Mutations in a minibinder against an Idiomarina GreA/GreB family elongation factor

The target was a GreA/GreB family elongation factor from Idiomarina, possibly a single domain of it.

Target sequence: MDPIELSLLLERLEFSQKSSSRLLGRVTVGSSVTIKNRATREKVTVTLVPPELADPEEKVISFISPLGSALLGLKLGDVAVTEFGRRTDKWDVISVNQKK

Starting binder sequence: MSKEEIKELIKIVEKQIKIKERYLNFFEEAEKGSEEAYEKARFFYVFGSGLNKKEAKKALKELKEELKKLKEEANN

Structure prediction before any mutation:
């Protein structure tokens, strides 16, 4: 991730943690988020962590990952969008469990 | 930084190296036409690094350099 993208992501993280909307169940670092892929109907629960703790196979994802960064600040019913090559996936947020 | 803290950082960096090595292997196999490897590369990209092959190789090199420095610091 280039420095500009990282800086913008850190600002989003900082804002999401200061926003009163955190009291309304928005995704932040430490959240466990259940999402559903619109195309495949695949349902998965992931936990957002700092990059050094990430382990995708354990469903522990970094807040700087494409999916993690797309989830920051979202709430129930929102849609996260990720891209890989020409493939775009839309993930519906089904639940958000706060840890902090 | 204590030696115990340095040893903990070494474990963290070693784990991240293994994750990126696995990602690069799937990416390379996907380039050879394996659809199973393509789906795994997509998984590690989207749920993980978000780096293309070149970027992931650079990140892996940097992690290995950091590991070397941490191991040298642990021996001082």

All structures and binding outcomes reported here were computed, and none was measured.

The first candidate combined I12E and I19T in helix 1 and scored about level with the starting design, which remained the template. Binder Ile12 had rested against target Glu52, and Ile19 against Asp55 and Pro56; neither replacement kept a lasting contact. Binder Lys15 also lost its salt bridge to target Asp55, and Gln16 its hydrogen bond to the Ala54 backbone. A new contact between binder Phe27 and target Phe84 may have compensated.

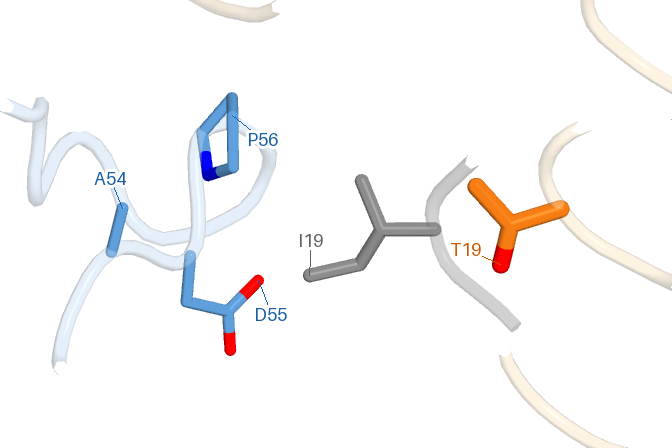
I19T beside target Ala54, Asp55 and Pro56, with the old side chain gray, the new one orange and target residues blue. The close-ups each come from a single predicted structure, whose polar contacts are dashed; the text goes by what most predictions agree on, which may be fewer bonds.

A74E, in helix 3, left the modelled interface essentially unchanged and was not kept. Neither alanine nor glutamate at this position engaged the target.

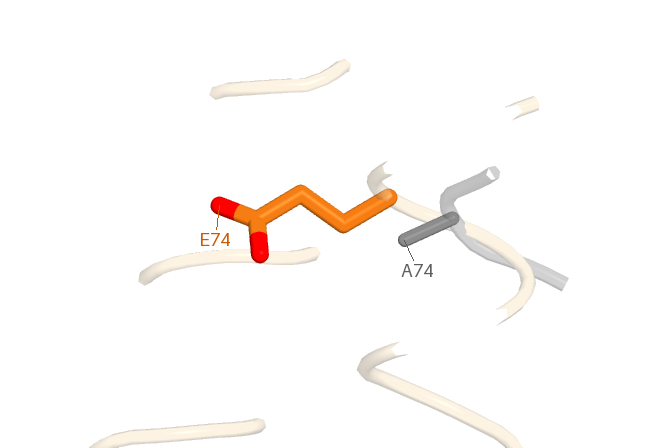
A74E, with no target residue close enough to draw.

I19V was disfavored by the calculation. The shorter valine lost target Asp55 and Pro56, and the Lys15 salt bridge and Gln16 bond to Ala54 again disappeared, while binder Phe27 and Tyr38 gained contacts with target Phe84 and Arg87, respectively. The first candidate had tolerated similar losses, so these contacts did not explain the difference in outcome.

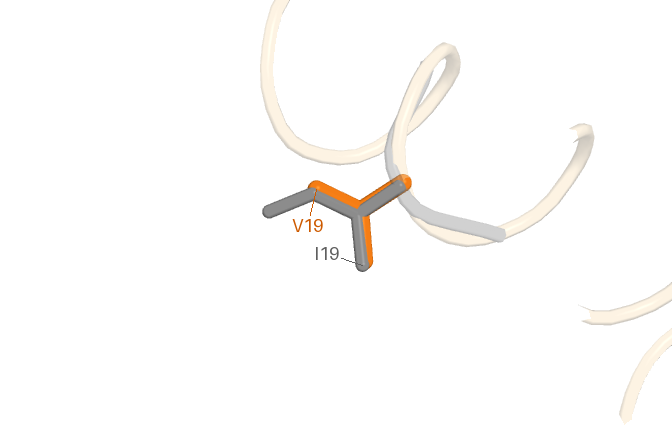
I19V, with the old binder laid onto the new pose and no target residue close enough to draw.

V46L with G48L, in helix 2, gave a poorer predicted binder. Leu46 preserved valine's contact with target Thr82 and its backbone hydrogen bond with Leu67, and added a backbone bond to Ser65. Where Gly48 had only grazed the target, Leu48 lay against Ala54 and Pro56 and bonded through its backbone to Ser62. Binder Phe47 also gained contacts, but Ile19 lost target Pro56, and Phe43 lost Pro56 and Glu57. The added bulk may have shifted the binder against this loop, and the template stood.

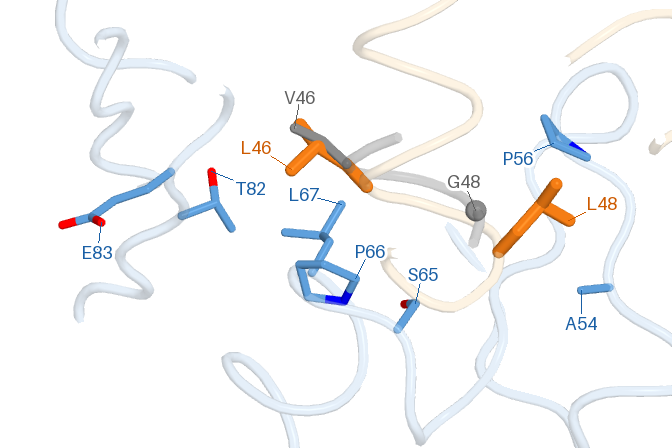
V46L and G48L among target Ala54, Pro56, Ser65, Pro66, Leu67 and Thr82.

With A41H and F47I in helix 2, the modelled interface deteriorated sharply. No reliable binding pose emerged. Binder Ala41 had only brushed target Phe84, whereas Phe47 had occupied a hydrophobic site formed by Val44, Val46, Ile61, Leu67 and Trp91. Isoleucine might underfill that site, or histidine might crowd Phe84; the two effects were not separated.

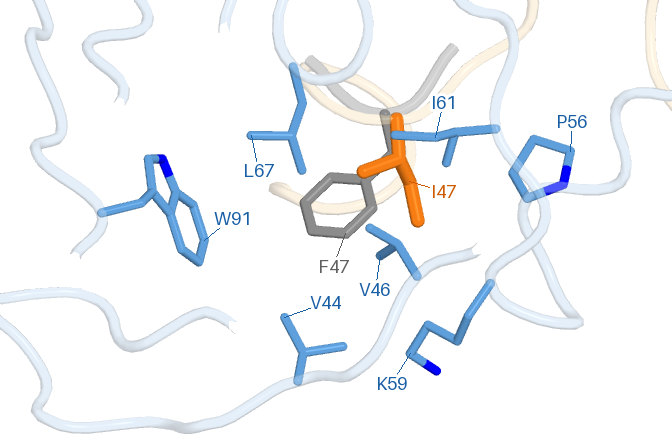
F47I among target Val44, Val46, Ile61, Leu67 and Trp91.

Y45I was far less likely to bind, by the model, which could not place it with confidence. The ring of binder Tyr45, in helix 2, had lain against target Pro66 and Phe84. A shorter, branched side chain probably could not supply the broad face that suits proline and aromatic rings.

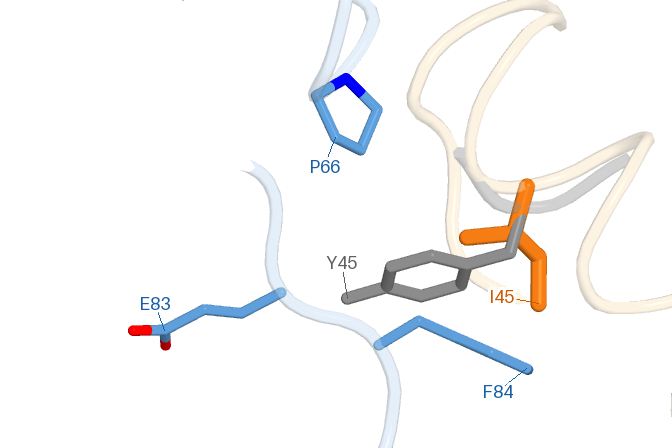
Y45I beside target Pro66, Glu83 and Phe84.

A56L with A74E was superior by the score and became the template. Neither helix 3 position engaged the target before or after, and the only contact change was that binder Ile19 lost target Pro56, so the contacts did not account for the gain. The neutral result for A74E alone pointed toward Leu56, perhaps through the binder's own packing, although A56L was never tested singly.

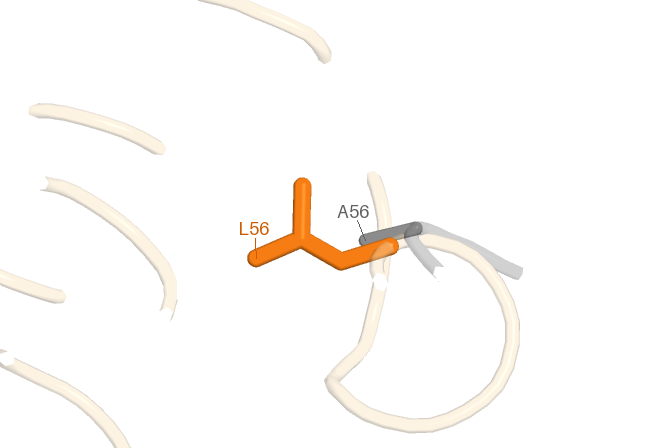
A56L, with no target residue close enough to draw.

G48R was strongly disfavored by the calculation. Binder Gly48 had sat at the edge of contact with target Pro56, Ser65 and Pro66, and the arginine variant yielded no dependable pose. A long, charged side chain probably fitted this close approach poorly, although the loss of glycine's backbone freedom could also have mattered.

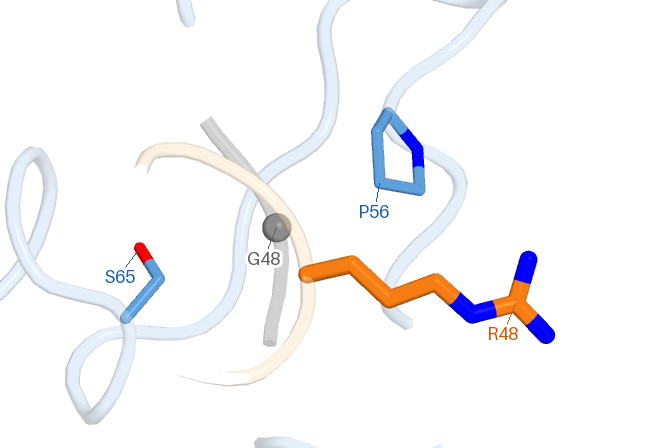
G48R beside target Pro56 and Ser65.

R22K, in helix 1, produced a better predicted binder and was carried into the template. Lysine retained the salt bridge that arginine had made with target Glu57. Its more compact charged group may have suited the site, but the contacts showed no difference that explained the gain.

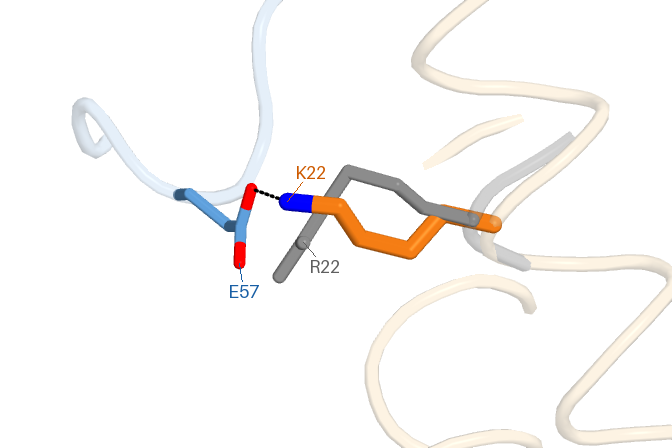
R22K beside target Glu57.

A37G made no appreciable difference to the score and was set aside. This helix 2 position had no lasting target contact with either residue, and glycine's usual cost to helix stability was not evident.

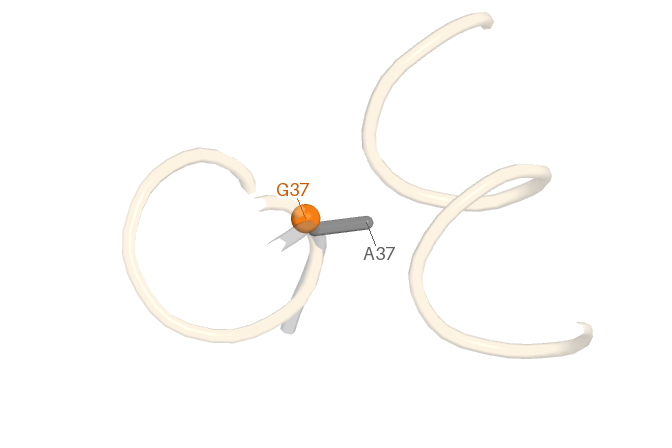
A37G, with no target residue close enough to draw.

Y38D with R42V, both in helix 2, was markedly inferior by the score. Asp38 lost the contact that tyrosine had made with target Phe84. Val42 still touched Phe84 and Arg87 and removed the like-charge pairing with Arg87, but could not form arginine's salt bridge to Asp89. Reduced cover of Phe84, the missing bridge, or both could have been responsible.

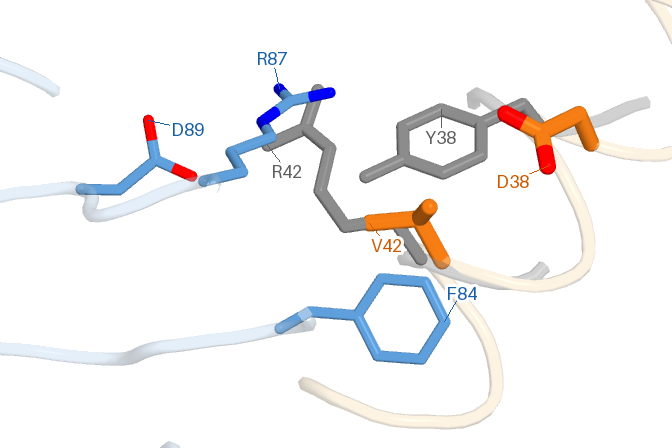
R42V and Y38D near target Phe84, Arg87 and Asp89.

V46S with G48S gave a much poorer predicted binder. Its position on the target was uncertain. Binder Val46 had provided nonpolar contact with target Thr82 beside its backbone bond to Leu67, and a small polar serine may have supported that arrangement badly. Ser48 also introduced a side chain near target Pro56 and Pro66, so neither mutation could be singled out.

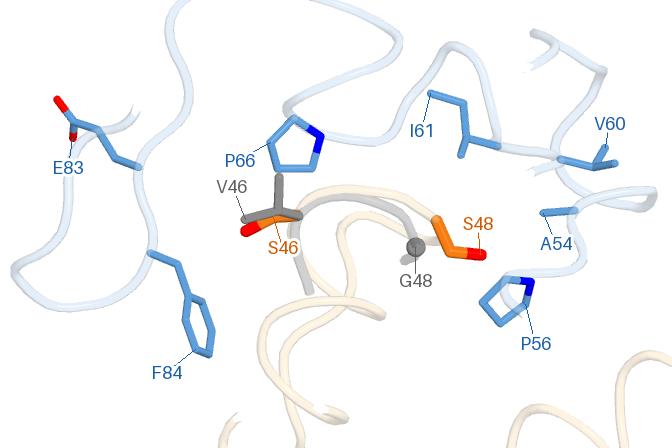
V46S and G48S near target Ala54, Pro56, Ile61, Pro66 and Phe84.

Q16W, in helix 1, caused the modelled interface to deteriorate greatly. Binder Gln16 had hydrogen-bonded to the backbone of target Glu52 and Ala54, whereas tryptophan made no persistent contact. Binder Lys15 and Ile19 both lost target Asp55 as well. The glutamine amide therefore appeared to anchor this helix in a way the bulky indole could not.

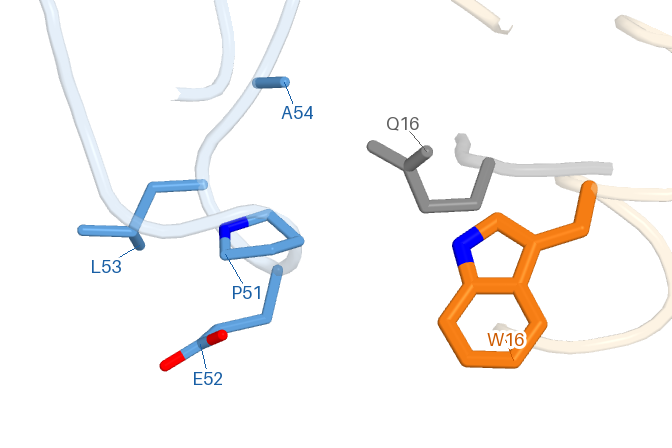
Q16W beside target Pro51, Glu52, Leu53 and Ala54.

F43Y, in helix 2, was less likely to bind, by the model. Tyrosine kept phenylalanine's contact with target Pro56 and added a hydrogen bond to its backbone, but lost contact with Glu57. The new bond apparently did not repay the lost packing or the cost of removing water from the hydroxyl.

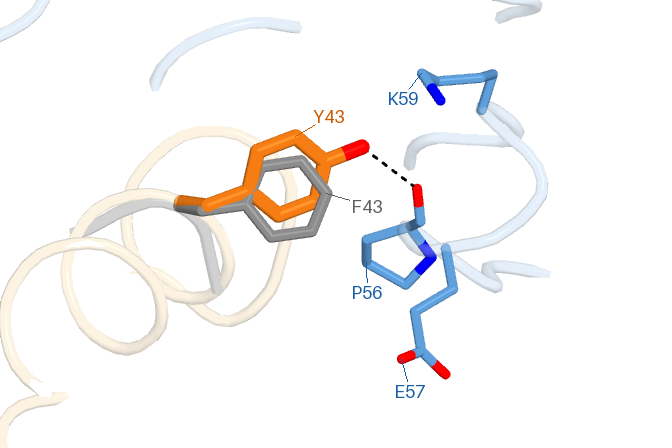
F43Y beside target Pro56, Glu57 and Lys59.

E74L scored much the same as the template, which kept Glu74. Leucine, like alanine and glutamate, stayed clear of the target, suggesting that this helix 3 position was indifferent to charge.

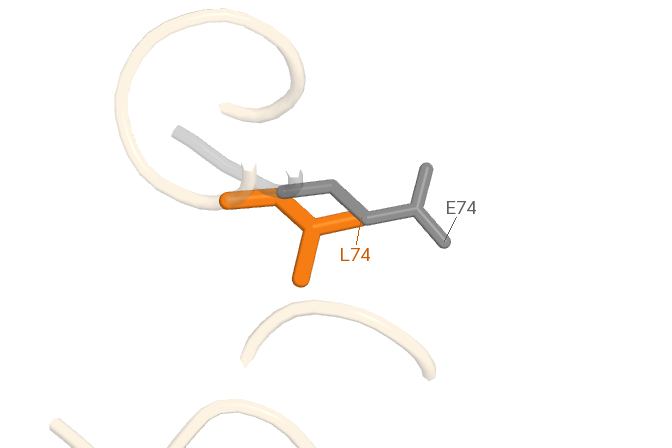
E74L, with no target residue close enough to draw.

F27I, in helix 1, was favored by the calculation and became the template. Neither side chain held a lasting target contact, but binder Lys22 now rested against target Glu57 in addition to forming its salt bridge. The benefit was presumably indirect, perhaps a small adjustment in how helix 1 sat.

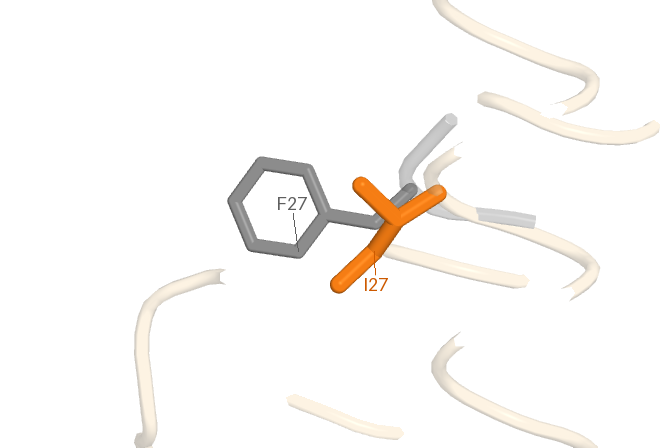
F27I, with no target residue close enough to draw.

The best design overall carried R22K, F27I, A56L and A74E. It was a far better predicted binder than the starting design, and its interface was modelled with confidence.

Final binder sequence: MSKEEIKELIKIVEKQIKIKEKYLNFIEEAEKGSEEAYEKARFFYVFGSGLNKKELKKALKELKEELKKLKEEENN

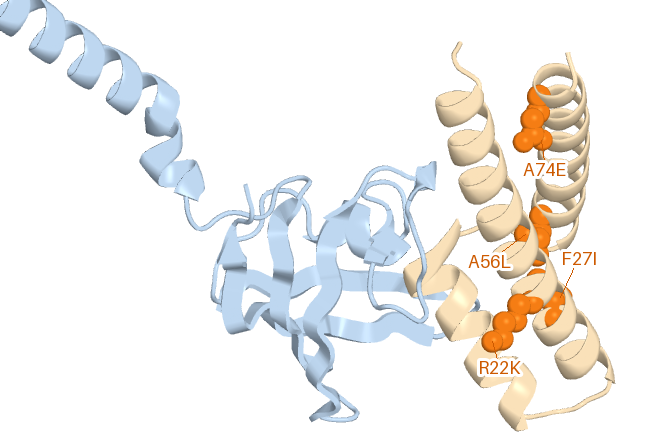
The whole final complex, with the target pale blue, the binder pale orange and side chains that differ from the start as orange spheres.

Taken together, the predictions favored an aromatic-rich helix 2. Binder Phe47 filled the site around target Val44, Val46, Ile61, Leu67 and Trp91, Tyr45 covered Pro66 and Phe84, and Phe43 lay against Pro56 and Glu57. Binder Val46 touched target Thr82 and bonded to the Leu67 backbone, with Gly48 left small nearby. Binder Tyr38 and Arg42 further covered target Phe84, although the Arg42 bridge to Asp89 was absent from the final model. In helix 1, the predictions favored Gln16 for bonding to the target backbone, isoleucine over valine at position 19, and lysine over arginine at position 22, opposite target Glu57.

The calculation disfavored isoleucine at binder position 45, tyrosine at 43, tryptophan at 16 and arginine at 48. It also disfavored every paired mutation involving positions 38, 41, 42, 46 or 47, although individual contributions were unresolved. New hydrogen bonds did not guarantee a better score. The predicted gains came from preserving the central contacts, making a conservative exchange at the Glu57 salt bridge, and altering residues that did not directly engage the target.